Redesigning a minibinder for an SRPBCC domain-containing protein

The target is an SRPBCC domain-containing protein from Parvularcula marina.

Target sequence: MAIMRFTQIRDKSGAGSRHKNEGTGMSLHYKVVAETLIDASAERVWAILTDFAGYDDWNPMLTEMSGKPEVGSDLRFIVTDAKGSRRRMGGKVHEVIPGRRLEWRGGNPVTFIGHHFFELHPVGETTRFIHGEVYFGLGPLFLRPVLNARAAPLYPALNEALKARAEAQE

Starting minibinder: MNLFTALFLLYKKAKNPKQKKRAEKLMAKARALFAKKFDEDDFDGFDLSEIEEDVYEDLKDDMLEEGVRLYKDEDGNYHAEYLDD

The predicted pose of the binder on its target:
């Protein structure tokens, strides 16, 4: 296995303080980010990432993916959480910068509003891959322990699976 | 009105630090109960309505002990109100 880099998952605001915006420590958003160095070109990583039909072959987080990596496209998919529970979810593609960034936005009854994003930063012939999501609303306020336990581990898990696929010779 | 909104409104309506502390305590209990219910591995997505009802049933007596009445109205909306003052 090539050298794998793994960024610590943040379960609080990006500033790392639970006192942000409130005197009581309450927060109306939750951010998770995972960073992985992939020994493959950004073009190859992008091709795998945007081949939604292929997700069932490698992606431990997102399966049965439908839609297109095009702004305005409606997405449908199954999320498998860190405990193995499967949830039907959806979103709408918000931003596509070919070979660099994909973001979709959606909501569900538990998390309310999520901005799900991927960034690809070429580093020579390798890719620094960033995968994250920001959740907004009352969900983060009441469901933080659920997000910590069931959602946050998914982001590095997807990164590791993408890395393995991108680095495979097949 | 869902349970999250009812509890958040209770917090926002606090008239003094004592009421605010009670609301914060009850919100922390709600968070713990939601985490517990999701540990049961129910698959139907995050069906908030079923989990919400279970949390409501587990929480309402604890809230009453803290001087807060939690109830559902005839339309299924959740409400929380301070009983003192």

All structures and outcomes here were computed by a prediction model, and real binding may differ.

The first step made the binder replacements Asn2Trp/Asp39Met. Asn2 had no steady target contact, while Asp39, in helix 2, grazed the target's Lys83 and Arg150. Predicted affinity was far lower than for the parent, the best design so far, and no reliable pose emerged. Losing a negative charge near basic residues may have contributed.

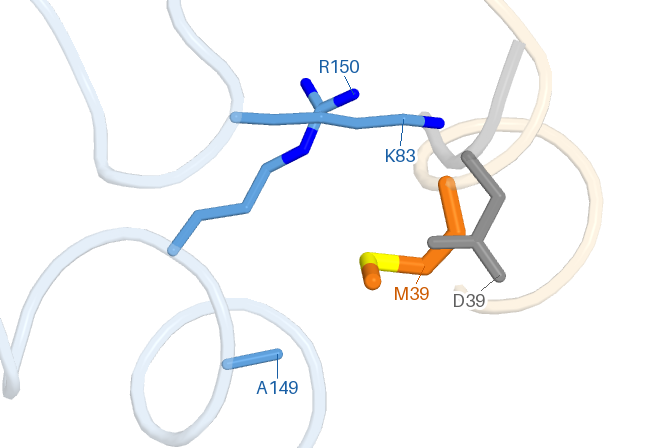
Asp39Met near the target's Lys83 and Arg150, with the old side chain gray, the new one orange and target residues blue. Here and below, any dashes link polar atoms that lie close in one sampled model; the text counts only contacts that most of the models share.

Next came Met27Glu/Glu40Lys/Asp42Glu. Met27 lay against the target's Met26, Leu141 and Phe142, Glu40 skimmed its Arg150, and Asp42 had no regular partner. The combination was predicted to be very damaging, leaving the binder's placement uncertain. A carboxylate among greasy side chains is a plausible cause, as is a lysine beside an arginine.

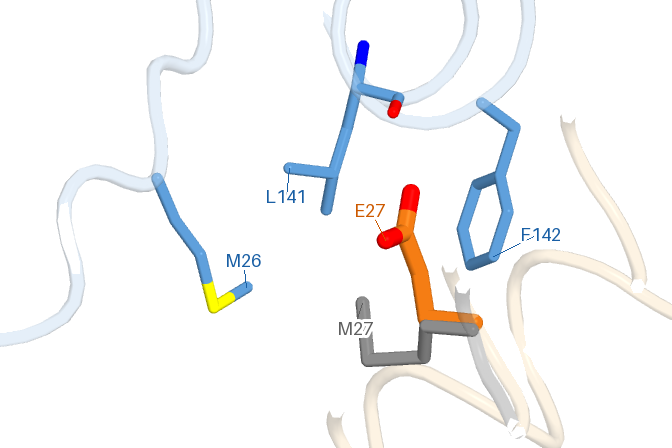
Met27Glu, overlaid on the parent's pose, with target Met26, Leu141 and Phe142.

Asp39Tyr/Leu48Ile changed the aspartate near the target's Lys83 and Arg150, along with a helix 3 leucine that made no lasting contact. By the model, this variant was much less likely to bind and had no dependable pose. The missing charge was again a suspect, though not an isolated one.

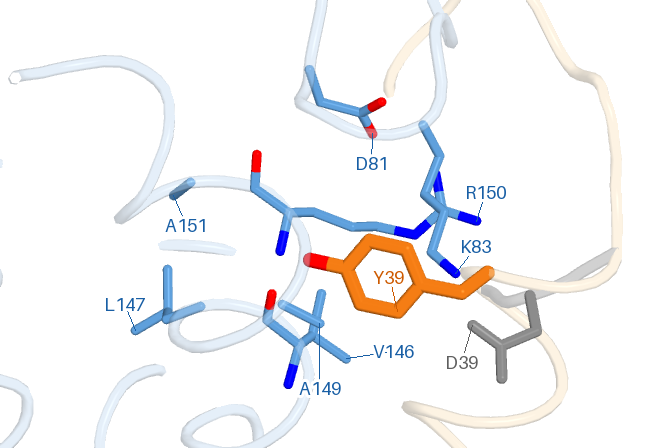
Asp39Tyr, overlaid on the parent's pose, with target residues including Lys83 and Arg150.

Arg31Phe/Leu48Phe paired that leucine with a helix 2 arginine, which hydrogen-bonded to the backbone of the target's Leu141 and rested on Leu141, Phe142 and Pro145. The pair was expected to hurt badly, and the model could not settle on a complex. Phenylalanine's side chain cannot donate that hydrogen bond, which may explain part of the loss.

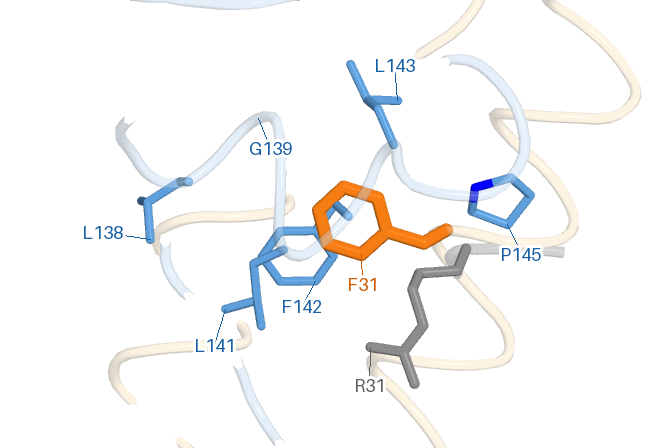
Arg31Phe, overlaid on the parent's pose, with target Leu141, Phe142 and Pro145.

Phe43Gly/Gly45Asp altered the loop after helix 2, where Phe43 leaned on the target's Arg87 and Gly45 only brushed it. Predicted affinity was higher, and this became the parent. Gly43 now lightly touched the target's Ser85, and Asp45 its Arg86, Arg87 and Arg88. Binder Asp39 gained a salt bridge to Lys83, and binder Asp41 a backbone hydrogen bond to Arg150. A more flexible, more acidic loop probably suited this basic strand.

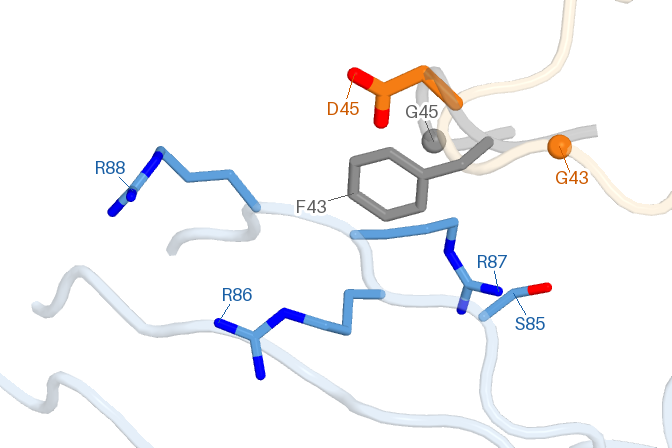
Phe43Gly/Gly45Asp beside target Ser85, Arg86, Arg87 and Arg88.

Leu48Tyr enlarged a residue that now just reached the target's Thr111. It was predicted to be tolerated, with no clear gain, so the parent stayed. The ring settled on the target's Val110 and Thr111, and binder Asp44 and Asp45 picked up contacts with Arg86. Extra contact evidently did not guarantee a better prediction.

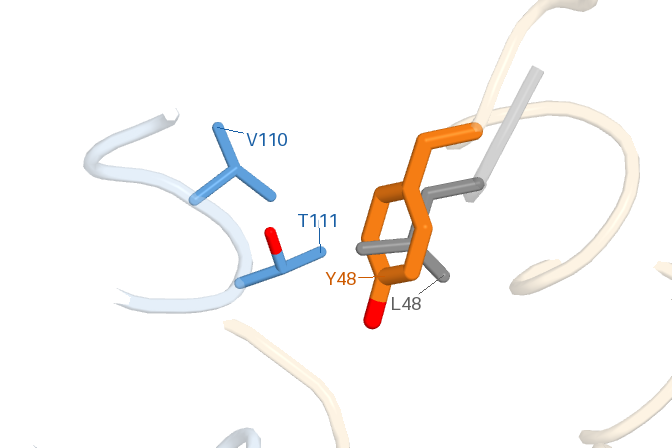
Leu48Tyr with target Val110 and Thr111.

Phe4Gly removed a helix 1 ring that nestled among the target's Leu138, Gly139, Phe142 and Leu143. Predicted affinity dropped sharply, and no trustworthy pose remained. As a lone replacement, it pointed directly to Phe4. Glycine likely left this hydrophobic patch uncovered and may also have loosened the helix.

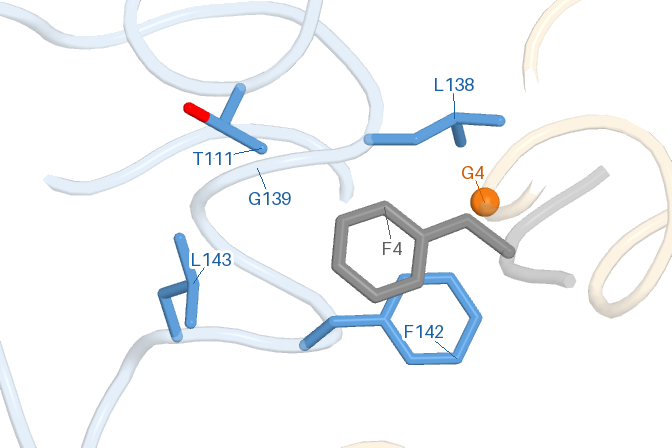
Phe4Gly with target Leu138, Gly139, Phe142 and Leu143.

Further along helix 1 came Leu7Asn/Tyr11Met. Leu7 had pressed against the target's Phe142, and Tyr11 against its Met26. The model rated binding far less likely and could not place the binder with confidence. Polar asparagine would be a poor neighbor for Phe142, although losing the tyrosine ring could also have mattered.

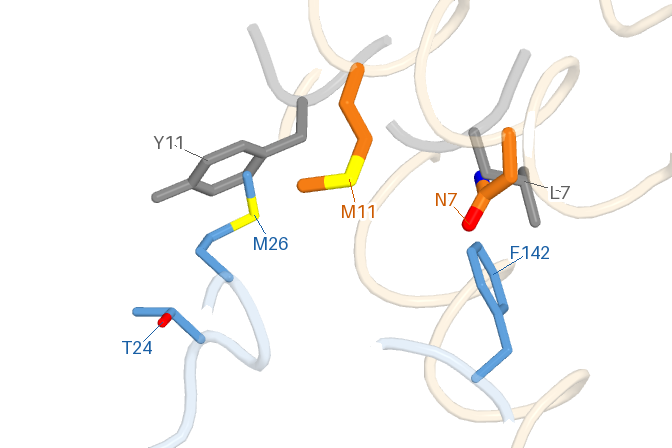
Leu7Asn/Tyr11Met with target Thr24, Met26 and Phe142.

In Phe8Tyr/Leu48Ile, the old phenylalanine sat on the target's Leu138 and Leu141, and the leucine at the edge of its Thr111. Predicted affinity was about the same, and the parent was kept. Tyr8 held both leucine contacts while Ile48 rested on Thr111, suggesting that preserving the ring was enough. The tolerance of Ile48 also cast more suspicion on Asp39Tyr in their earlier pairing.

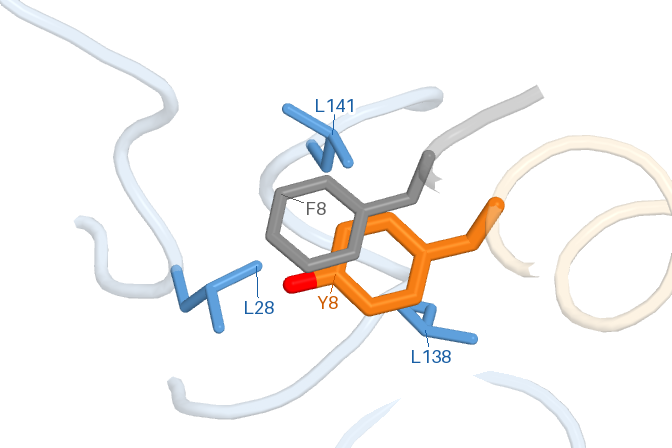
Phe8Tyr with target Leu28, Leu138 and Leu141.

Phe38Met/Phe46Glu took out two rings. Phe38, in helix 2, covered the target's Leu143 and Val146 and hydrogen-bonded through its backbone to Arg150, while Phe46, in the loop, lay on the target's Arg87. This was expected to hurt, and the pose was unreliable. Either replacement could have cost useful nonpolar packing.

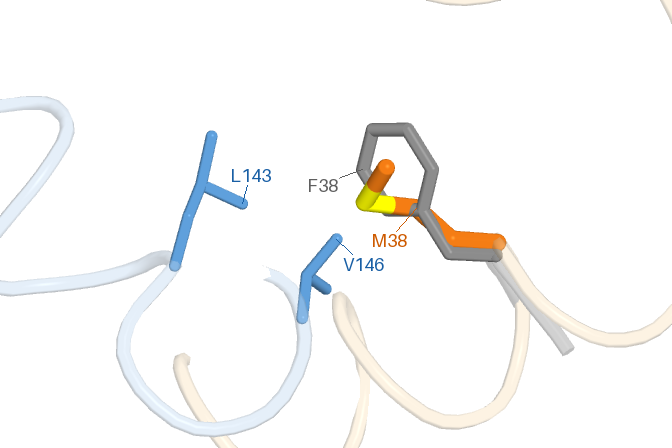
Phe38Met, overlaid on the parent's pose, with target Leu143 and Val146.

Leu26Ile/Phe46Leu revisited the ring on the target's Arg87, together with a helix 2 leucine lacking steady target contact. The pair was predicted to be advantageous and was carried forward. Ile26 stayed off the interface, Leu46 only skimmed the target's Arg87 and Arg150, and binder Asp44 now lay against Arg86. A smaller nonpolar residue may have let the loop settle, though Ile26 could share the credit.

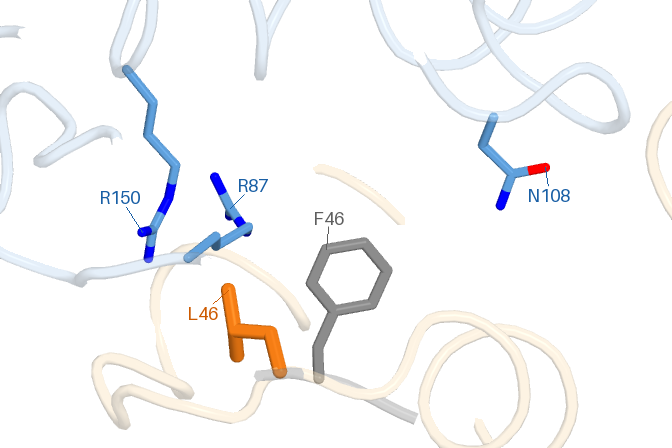
Phe46Leu with target Arg87, Asn108 and Arg150.

Glu52Met changed a helix 3 residue with no persistent target contact. The model found the result more likely to bind, making it the new parent. Met52 made no steady contact either, so the contacts did not explain the gain.

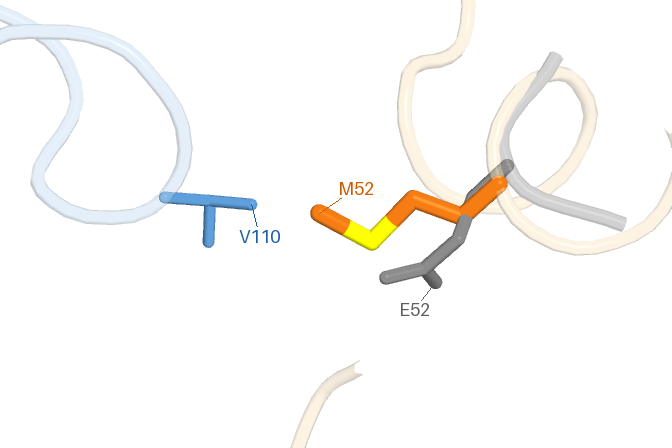
Glu52Met with target Val110.

Glu74Asp/Asn77Ser involved a loop and the binder's second strand, both away from the target. Predicted affinity hardly moved, and the parent stood. Neither new residue reached the target, although binder Arg31 gained contact with its Pro145.

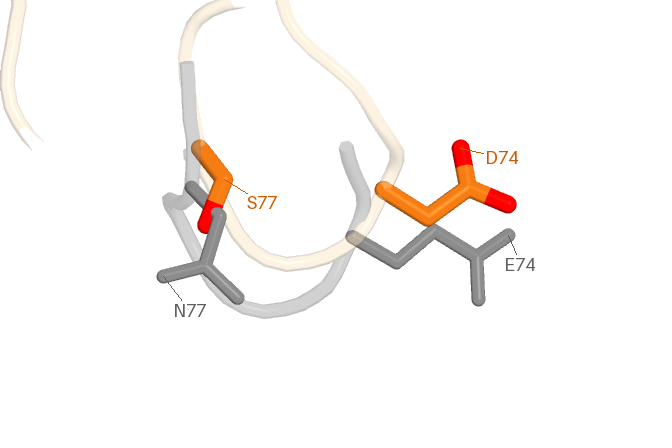
Glu74Asp/Asn77Ser, with no target residue close enough to draw.

Asn77Ser was then tried alone at the same remote site. It was predicted to be neutral and was not adopted. Serine, like asparagine, is small and polar, and it too stayed clear of the target.

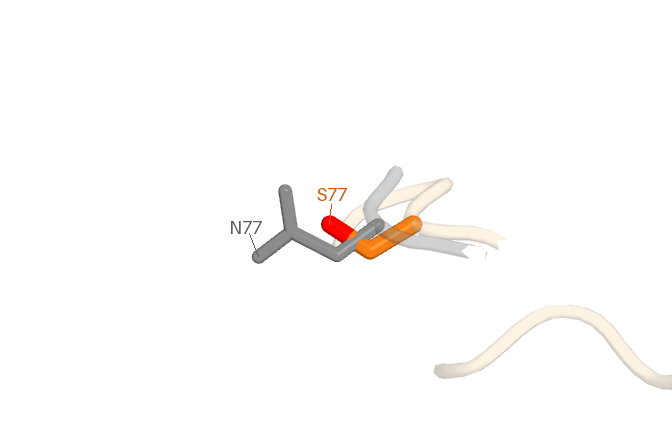
Asn77Ser, with no target residue close enough to draw.

Thr5Val/Phe38Met/Asp39Tyr returned to the interface. Thr5 grazed the target's Leu138, Phe38 covered its Leu143 and Val146, and Asp39 formed the salt bridge to its Lys83. Predicted affinity was lower. Val5 sat more closely on Leu138, but Met38 lost Leu143 and Tyr39 lost the salt bridge, though both kept their backbone hydrogen bonds. Binder Asp44 and Asp45 also let go of the target's Arg86. These losses probably outweighed the added packing.

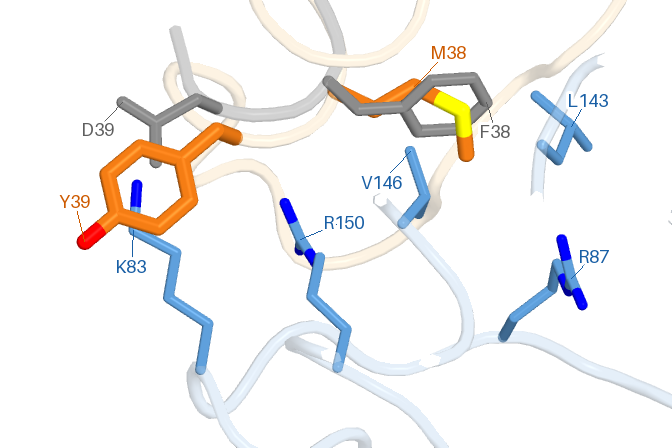
Phe38Met/Asp39Tyr with target Lys83, Leu143, Val146 and Arg150.

In Asp41Ser/Leu46Ile/Asn77Ser, the remote asparagine was joined by two loop residues: Asp41, whose backbone bonded to the target's Arg150, and Leu46, by now resting on its Arg87. The set was expected to help and became the parent. Ser41 kept the bond, which needs no particular side chain, and Ile46 lightly touched the target's Ser85 and Arg150. Since Asn77Ser had been neutral alone, the loop replacements were the likelier source, though the contacts showed no clear reason.

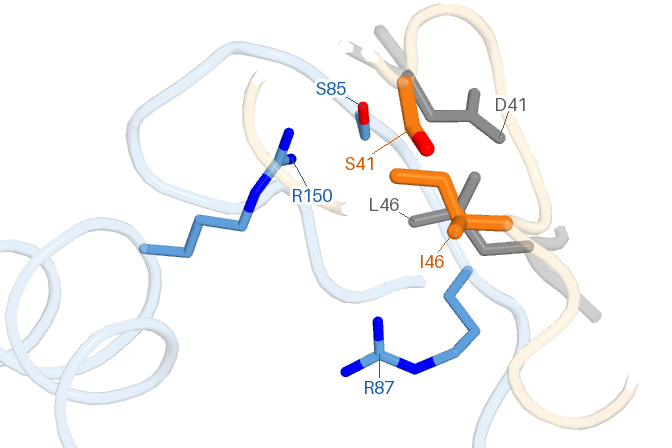
Asp41Ser/Leu46Ile with target Ser85, Arg87 and Arg150.

Asn2Glu/Phe8Arg/Arg31Gly reached across the first two helices. Asn2 brushed the target's Val110, and Phe8 lay on its Leu28, Leu138 and Leu141. Arg31 hydrogen-bonded to the target backbone at Gly25 and Leu141 and leaned on Leu141 and Phe142. The trio was predicted to be severely damaging, with no credible pose, and was dropped. Placing a charge among leucines and deleting the Arg31 side chain were both plausible causes.

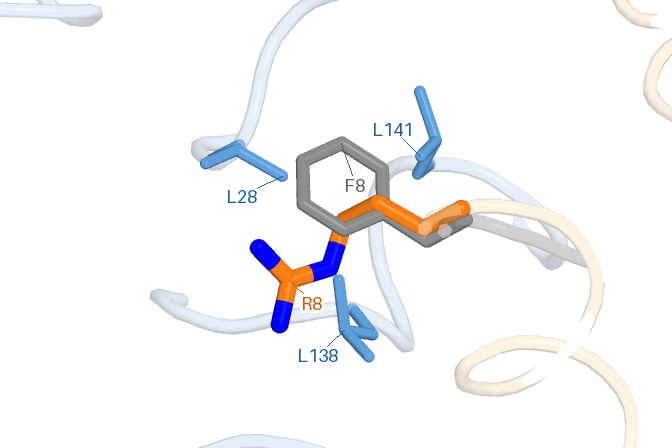
Phe8Arg, overlaid on the parent's pose, with target Leu28, Leu138 and Leu141.

The best design overall carried Leu26Ile/Asp41Ser/Phe43Gly/Gly45Asp/Phe46Ile/Glu52Met/Asn77Ser. It had a confidently modelled interface and far higher predicted affinity than the start.

Final sequence: MNLFTALFLLYKKAKNPKQKKRAEKIMAKARALFAKKFDESDGDDIDLSEIMEDVYEDLKDDMLEEGVRLYKDEDGSYHAEYLDD

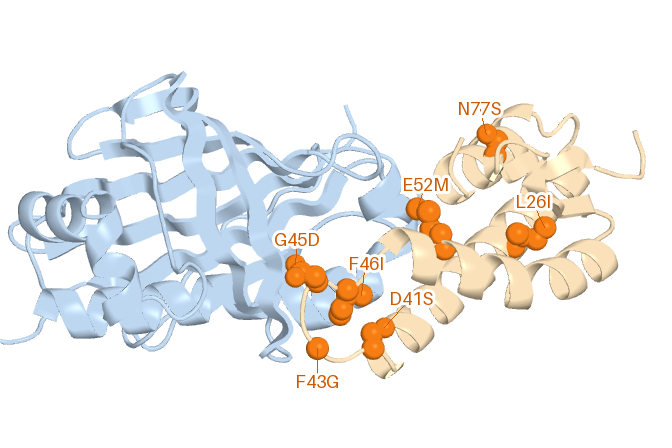
The final complex, with the target pale blue, the binder pale orange and side chains that differ from the start as orange spheres.

The predictions favor a binder that covers the target's hydrophobic helical patch, from Leu138 to Val146, with nonpolar side chains. On the binder, that means Phe4, Leu7, phenylalanine or tyrosine at 8, Met27, Phe34 and Phe38, with Tyr11 on the target's Met26 and Arg31 bonding to the target backbone. Only Phe4 was tested alone, so the other assignments rest on combined replacements or modelled contacts.

Along the target's basic stretch from Lys83 to Arg88, the predictions favor Asp39 for the salt bridge and a flexible, acidic binder loop. In the final model, Gly43 hydrogen-bonded to the target's Ser85, and Asp44 and Asp45 to its Arg86, with a medium-sized aliphatic residue at binder position 46. Methionine was preferred to glutamate at 52 for unclear reasons, while positions 48, 74 and 77 allowed some variation. The predictions argue against glycine, polar or charged replacements on the binder's hydrophobic face, and against giving up Arg31 or the charge of Asp39.